# Minibinder mutations against a CdvA-like coiled-coil domain-containing protein

Target sequence: MVREEYEVIPLDPIRAMEKRIKKLEEMLQERSTASEYIELVKTNQQVVGDLIRMNTGIIDKLNNLTTALEGLIKRIDEFSSKFEVEIEVGGGESKRVKELEEENRRLKEAQEELLDKISKLEKRLNALLISRVPVRKVAQPTQATQVTIPR

Starting binder: GNLDALIETQKRRIATLKKAEELLKKVEELSDFLEKKLKKEKKKKDKKKIKKFIKFAKKAISAIKILIEMLRAVA

The two are predicted to dock like this:
Amino acid sequence: MVREEYEVIPLDPIRAMEKRIKKLEEMLQERSTASEYIELVKTNQQVVGDLIRMNTGIIDKLNNLTTALEGLIKRIDEFSSKFEVEIEVGGGESKRVKELEEENRRLKEAQEELLDKISKLEKRLNALLISRVPVRKVAQPTQATQVTIPR
Amino acid sequence: GNLDALIETQKRRIATLKKAEELLKKVEELSDFLEKKLKKEKKKKDKKKIKKFIKFAKKAISAIKILIEMLRAVA
Repeated sequence: MVREEYEVIPLDPIRAMEKRIKKLEEMLQERSTASEYIELVKTNQQVVGDLIRMNTGIIDKLNNLTTALEGLIKRIDEFSSKFEVEIEVGGGESKRVKELEEENRRLKEAQEELLDKISKLEKRLNALLISRVPVRKVAQPTQATQVTIPR
Repeated sequence: GNLDALIETQKRRIATLKKAEELLKKVEELSDFLEKKLKKEKKKKDKKKIKKFIKFAKKAISAIKILIEMLRAVA
């Protein structure tokens, strides 16, 4: 019968090592979870930033189109005012009529171009708004098509 | 960060929307003026010119209304 010599095998250092390993494992798990959370937050921040930049770009284009329309409307107003004050001058009358007709043609072309740009931007915006509304995915697992064998 | 950028973007949207609404009012007034002028005009050649400008004004009104709708939709 052997006694006490077997009791000299120290268990306390082994248990201390086990506690340290367990604590290290808990710290690694906590850091991994925190890292995953940080990456999720970072990804969401980047997505929000991208959406804001896209909206800013659209708003800048809308502002540019609004300013161009303001210029067009000022030209319409000026031409209508010149029409009221038109003076007939011999010899120069034909030249002035040609200038007014040329300006009217340029005005029509400018308006058509601007309306085309507005229409294209409207189509892009509508497509973006539709694509931002997610189609609900009915991704429910079809549960228990398997008839459970009782017992 | 993103909050400051969002605030600045919304300020730009609101300023542009206000400008578009003011412009809509101005072009509607211009259209009404031209229609009154058309009723008073007797020369066929001059009526035709006035009708062209009424058409331009009405197309501009339609375009501004579309811009206003887009500015309101972008939030």

All structures and binding outcomes here are predictions from modeled target–binder complexes, not measurements.

## Step 1

Methionine in place of the binder's Arg13, tyrosine in place of Leu23 and phenylalanine in place of Leu71 ranked far worse than the starting binder, which remained the parent sequence. The original residues had rested against target Ile59, Glu70/Ile73 and Leu62, respectively. The rings may have crowded these sites, but the variant had no reliable pose to show it.

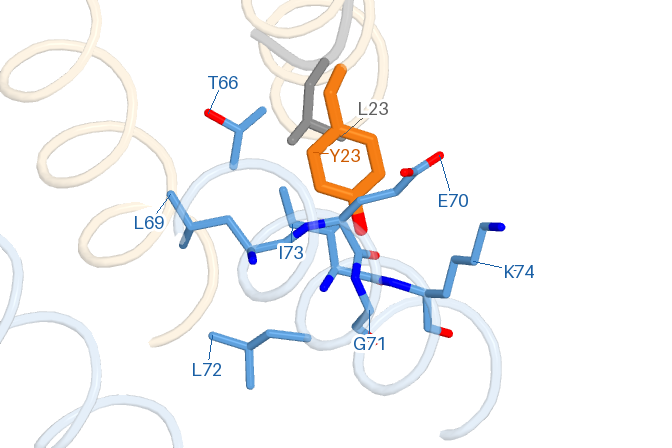
Tyrosine (orange, overlaid on the earlier pose) in place of Leu23 (gray), near target Glu70 and Ile73 (blue). In every panel, a dashed line is a polar contact in that particular model; a bond that most other predictions lack is treated as absent in the text.

## Step 2

Histidine in place of Leu6, tyrosine in place of Leu30, glutamate in place of Asp46 and methionine in place of Phe56 outperformed the parent sequence in silico and were carried forward. His6 still touched target Ile52, Tyr30 kept target Asp77 but lost Ile76, and position 46 shifted from target Phe83 to Ile87. Met56 retained target Ile76, Leu107 and a backbone hydrogen bond with Gln111, though it touched less than the ring had. These contacts did not explain the gain.

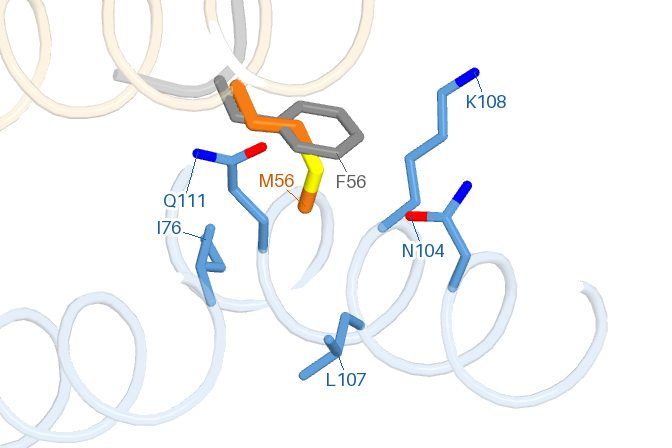
Methionine in place of Phe56, among target Ile76, Leu107 and Gln111.

## Step 3

With arginine in place of Lys37 and alanine in place of Leu67, predicted binding was greatly reduced, and both were dropped. No dependable complex emerged. Arginine could in principle have kept Lys37's salt bridge to target Glu84, so the likelier cost was removing the leucine's packing against target Leu65, Thr66 and Ile118.

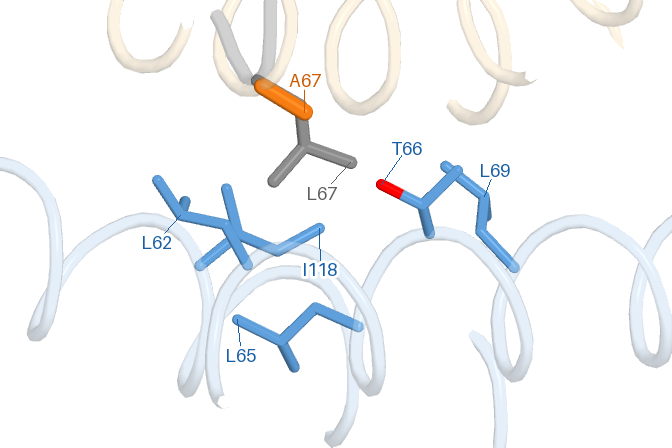
Alanine in place of Leu67, overlaid on the earlier pose beside target Leu65, Thr66 and Ile118.

## Step 4

Isoleucine in place of Ala60 and valine in place of Leu67 were together predicted to be beneficial, and joined the parent sequence. Ile60 reached target Leu72 as well as Ile73, while Val67 kept target Ile118 and traded Leu65 and Thr66 for Leu62. Fuller hydrophobic packing at position 60 may have outweighed the loss of binder Lys19's salt bridge to target Glu70.

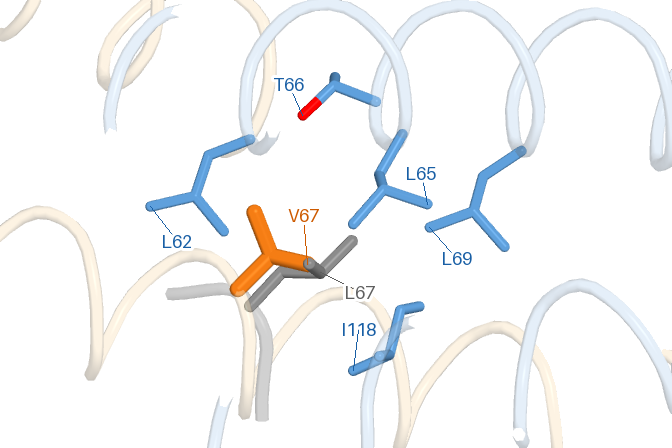
Valine in place of Leu67, near target Leu62 and Ile118.

## Step 5

Tryptophan in place of Tyr30, proline in place of Lys37 and phenylalanine in place of Met70 underperformed badly in silico and were discarded. The pose was uncertain, leaving several possible causes. Proline disrupts helices and could not form Lys37's salt bridge to target Glu84. A rigid ring may also have fitted poorly where flexible Met70 had nestled among target Leu62, Leu121, Glu122 and Leu125.

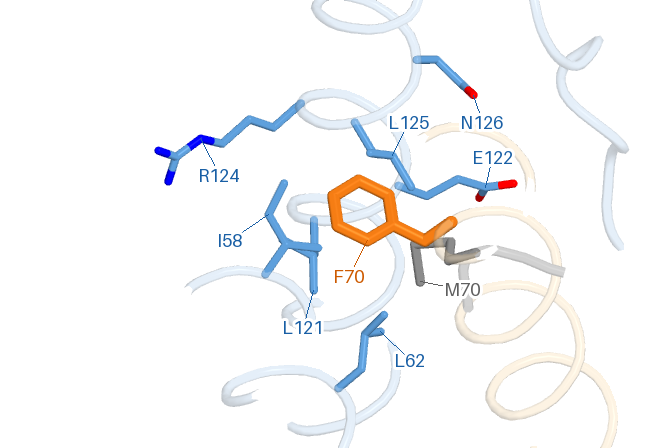
Phenylalanine in place of Met70, overlaid on the earlier pose near target Leu62, Leu121 and Leu125.

## Step 6

The variant with glutamine in place of Lys19, leucine in place of Ala63 and tyrosine in place of Glu69 was predicted to bind much worse and was set aside. Gln19 lost the lysine's hydrogen bond to target Thr67, and Tyr69 found no lasting partner. Leu63 added target Leu115 and Ile118 to its Leu69 contact, but binder Lys59 and Ile66 each lost packing, suggesting that the extra bulk displaced its neighbors.

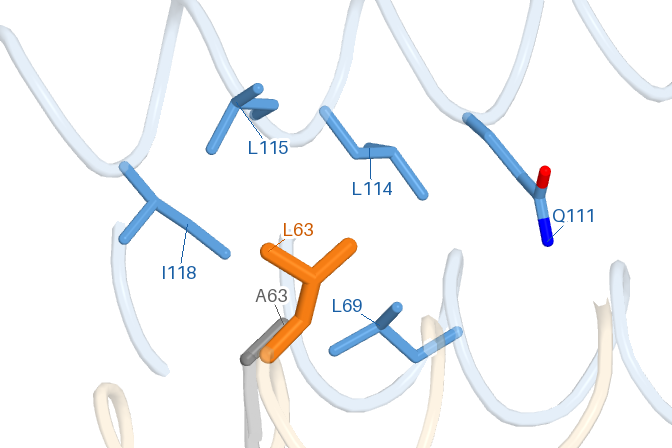
Leucine in place of Ala63, among target Leu69, Leu115 and Ile118.

## Step 7

Glutamine in place of Lys59, arginine in place of Glu69 and leucine in place of Val74 improved predicted binding and were adopted. Glu69 had sat near the like-charged target Glu122, and Arg69 turned that repulsion into a salt bridge, a plausible source of the gain. Gln59 exchanged packing on target Gln111 and Leu115 for a hydrogen bond to Gln111. Leu74 stayed against target Ile58 and Ile59.

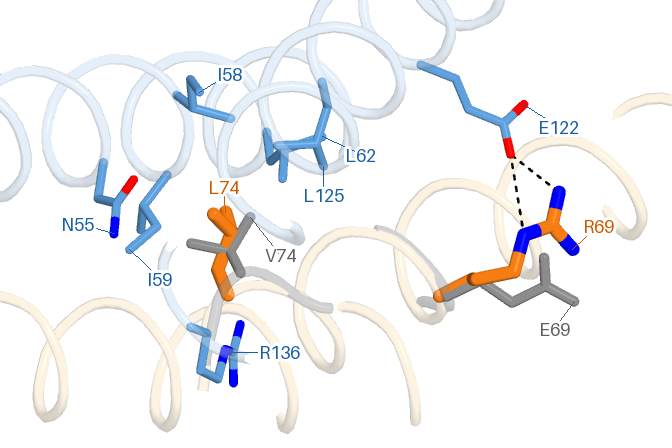
Leucine in place of Val74 and arginine in place of Glu69, with target Ile58, Ile59 and Glu122.

## Step 8

Lysine in place of Arg12, threonine in place of Val27 and lysine in place of Leu71 ranked worse, so the parent sequence stood. Lys12 preserved the salt bridge to target Asp60, and Thr27 still touched target Ile73. Lys71 hydrogen-bonded to target Asn63 and Thr66, while binder Lys19 lost its hold on both and on Thr67. The new lysine may have competed with it, while bringing a charge against hydrophobic target Leu62.

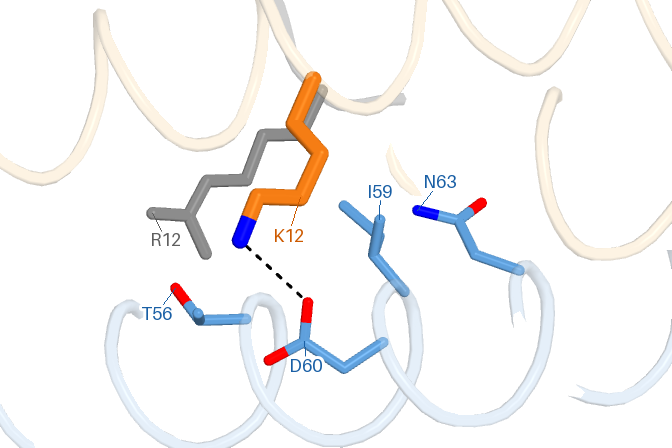
Lysine in place of Arg12, near target Ile59 and Asp60.

## Step 9

Leucine in place of Glu46, methionine in place of Phe53 and glycine in place of Ala63 ranked better and formed the new parent sequence. Where glutamate had touched only target Ile87, Leu46 lay across Phe83, Glu84, Ile87 and Glu88. A nonpolar side chain probably suited this greasy patch flanked by acids. Met53 kept target Ser80 and moved from Phe79 to Ile76, while Gly63 gave up target Leu69 and made little contact.

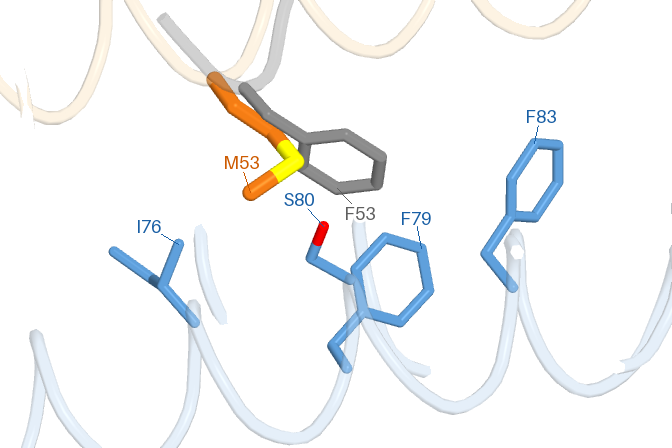
Methionine in place of Phe53, beside target Ile76, Phe79 and Ser80.

## Step 10

Alanine in place of Gly1, lysine in place of Arg13, aspartate in place of Thr16 and tyrosine in place of Leu17 were predicted to be strongly deleterious and were not kept. The variant could not be placed reliably. Gly1 and Leu17 had made no persistent target contact, so suspicion fell on Arg13 and Thr16, which had leaned on target Ile59 and Asn63. Aspartate may have brought an unwelcome charge into that interface.

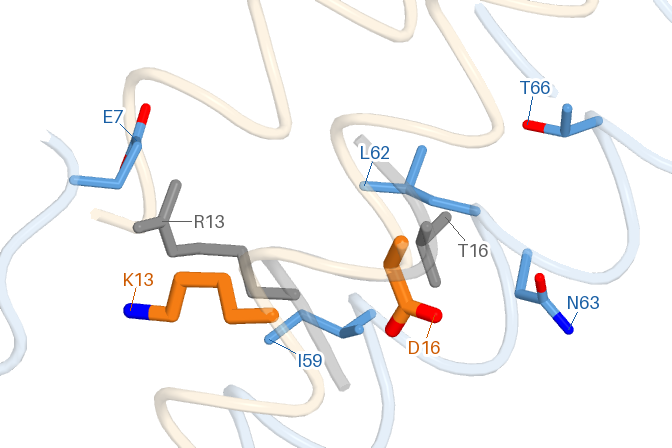
Aspartate in place of Thr16 and lysine in place of Arg13, overlaid on the earlier pose near target Ile59 and Asn63.

## Step 11

Predicted binding was reduced with asparagine in place of Leu3, valine in place of Ile7 and glutamine in place of Leu23, and the parent sequence was retained. Leu3 had covered target Leu11, Ile14 and Arg15, whereas Asn3 only grazed Glu18. Val7 lost target Leu11. Gln23 hydrogen-bonded to the backbone of target Thr66 but left Leu69. The polar bond apparently did not repay the lost hydrophobic contact.

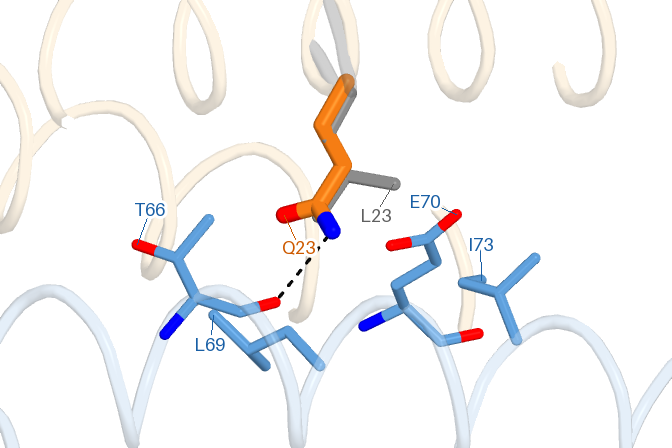
Glutamine in place of Leu23, near target Thr66, Leu69 and Glu70.

## Step 12

Methionine in place of Leu23, aspartate in place of Ile60 and serine in place of Ile66 ranked far below the parent sequence and were rejected. Met23 kept the leucine's contacts. Asp60, however, merely brushed the hydrophobic site around target Leu72, and Ser66 lost target Ile118 and Glu122. Making these packing positions polar was the probable cost.

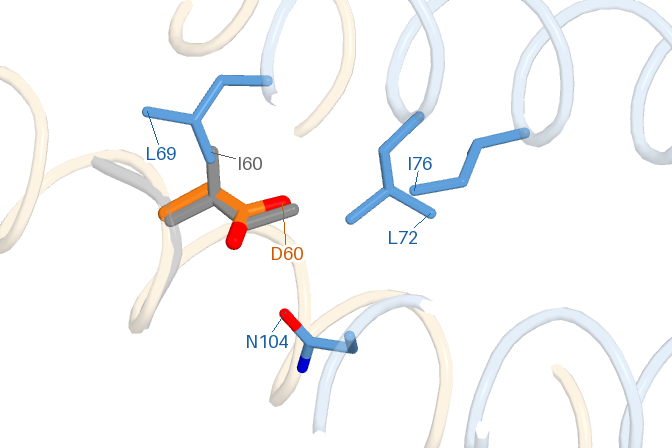
Aspartate in place of Ile60, with the old binder overlaid on the new pose, near target Leu69, Leu72 and Ile76.

## Step 13

Glutamate in place of Thr9, lysine in place of Met56 and lysine in place of Arg69 greatly reduced predicted binding and went no further. Glu9 hydrogen-bonded to target Thr56, as threonine had, and also to Asn55. Lys69 lost the salt bridge to target Glu122. Lys56 lost target Ile76 and Gln111 and put a positive charge beside target Leu107 and Lys108, plausibly a poor match for both.

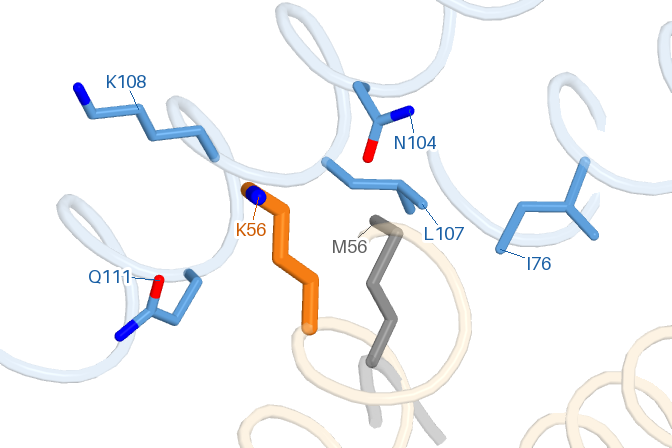
Lysine in place of Met56, near target Ile76, Leu107 and Lys108.

## Step 14

With glutamine in place of Arg12, lysine in place of Arg13, threonine in place of Tyr30 and valine in place of Ser31, the binder underperformed by a wide margin in silico. None was kept. Gln12 reduced the salt bridge with target Asp60 to a hydrogen bond. Thr30 still hydrogen-bonded to target Asp77 but lacked the ring's packing on Ile73 and Asp77. Either loss could have mattered, whereas Lys13 still touched target Ile59 and position 31 stayed out of contact.

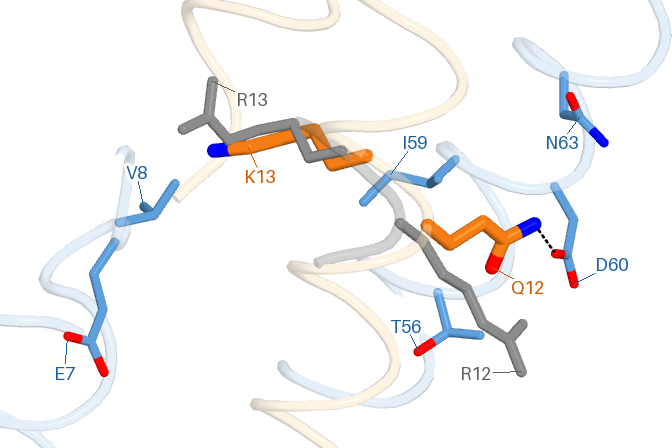
Glutamine in place of Arg12 and lysine in place of Arg13, near target Ile59 and Asp60.

## Step 15

Methionine in place of Tyr30, tyrosine in place of Lys49 and valine in place of Gly63 were predicted to bind much worse, leaving the parent sequence unchanged. Met30 lost the hydrogen bond to target Asp77. Tyr49 abandoned target Phe79, Phe83 and Asn104 for Leu100 and Glu101. Val63 touched target Leu69 and Leu115, but as with leucine in step 6, more contact accompanied a worse result, hinting at limited room.

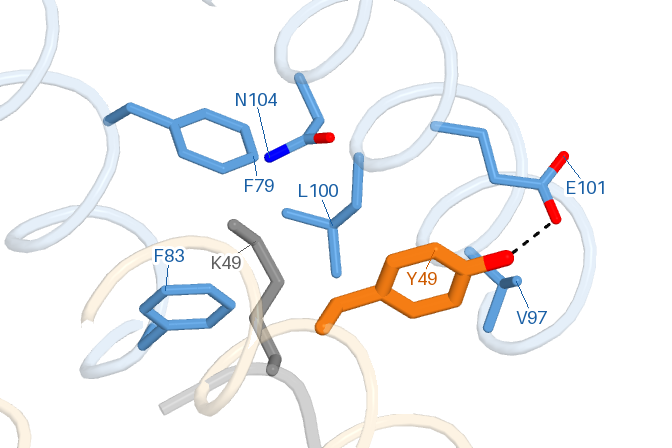
Tyrosine in place of Lys49, with target Phe79, Phe83, Leu100 and Glu101.

## Step 16

Valine in place of Ile14 and arginine in place of Leu71 ranked far worse and were dropped. The modeled pose was unreliable. Ile14 had no stable target contact, while Leu71 had packed against target Ile59 and Leu62, so a charge on that nonpolar surface was the more likely problem.

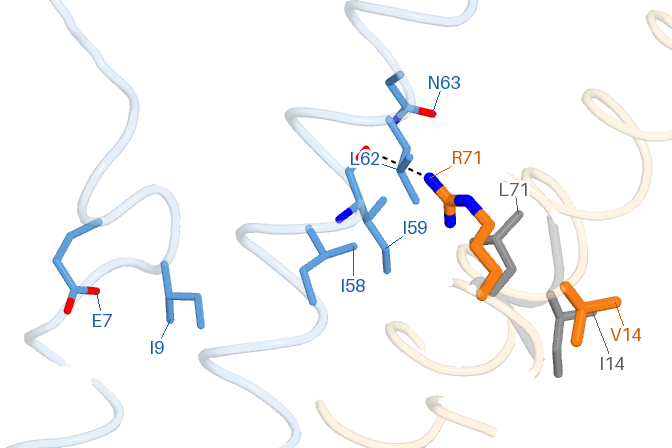
Arginine in place of Leu71 and valine in place of Ile14, with target Ile59 and Leu62.

## Step 17

Histidine in place of Lys43, alanine in place of Val67 and tyrosine in place of Met70 were predicted to be highly deleterious and were discarded. His43, in the binder's loop, lost the salt bridge to target Glu88. Ala67 lost target Ile118 and scarcely reached Leu62, while Tyr70 let go of target Leu62 and Leu121. As steps 3 and 5 had hinted, alanine seemed too small here and a ring ill-fitting.

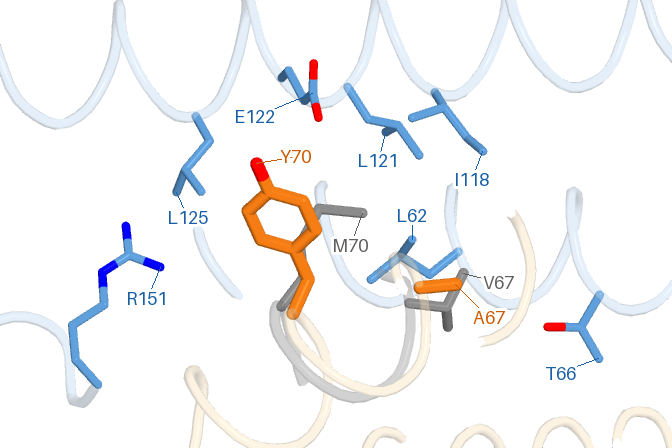
Tyrosine in place of Met70 and alanine in place of Val67, near target Leu62, Ile118 and Leu121.

## Step 18

Valine in place of Leu3, threonine in place of Val27 and lysine in place of Arg69 left predicted binding essentially unchanged, and the parent sequence stayed. Thr27 kept target Ile73, but Val3 lost the patch around target Leu11 and Lys69 lost the bridge to target Glu122. Those contacts therefore looked dispensable, and the gain in step 7 may have owed more to removing Glu69, or to the other mutations, than to the bridge.

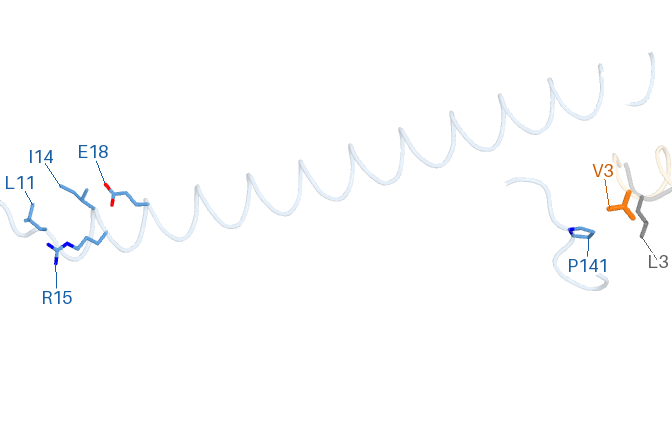
Valine in place of Leu3, near target Leu11, Ile14 and Arg15.

## The resulting design

The best design carried the mutations from steps 2, 4, 7 and 9. It ranked far better than the starting binder, with a confidently predicted interface.

Its sequence: GNLDAHIETQKRRIATLKKAEELLKKVEEYSDFLEKKLKKEKKKKLKKKIKKMIKMAKQIISGIKIVIRMLRALA

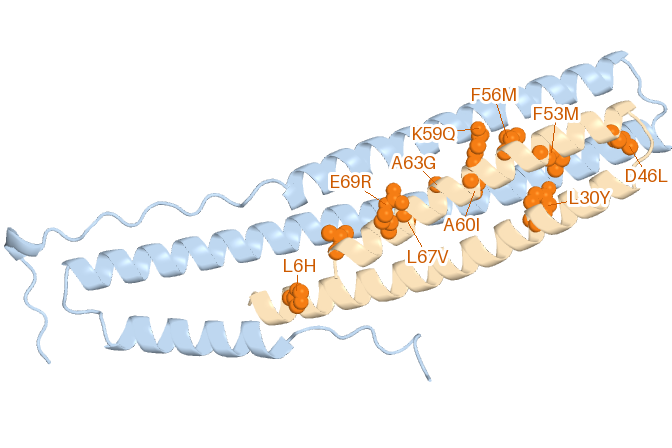
The final complex, with the target pale blue, the binder pale orange and side chains that differ from the start as orange spheres.

## What the target wants

Every step combined mutations, so single-position preferences were inferences. The predictions favored aliphatic side chains or methionine along the binder's second helix. Leu46 covered target Phe83 and Ile87, Met53 and Met56 met Ile76, and Ile60 met Leu72 and Ile73. Binder Ile66, Val67, Met70, Leu71 and Leu74 covered the hydrophobic surface formed by target Ile58, Ile59, Leu62, Ile118, Leu121 and Leu125. Position 63 did best kept small.

On the first helix, the predictions favored Leu23 against target Leu69, and Tyr30 packing on Ile73 while hydrogen-bonding to Asp77. Binder Arg12, Lys37 and the loop's Lys43 paired with target Asp60, Glu84 and Glu88, and Lys19 hydrogen-bonded to target Asn63 and Thr67. Binder positions 3 and 27 tolerated conservative changes, as did 69 when it stayed positive.

The predictions argued against charges at binder positions 56, 60 and 71, serine at 66, alanine at 67, rings at 23, 70 and 71, bulk at 63 and proline at 37.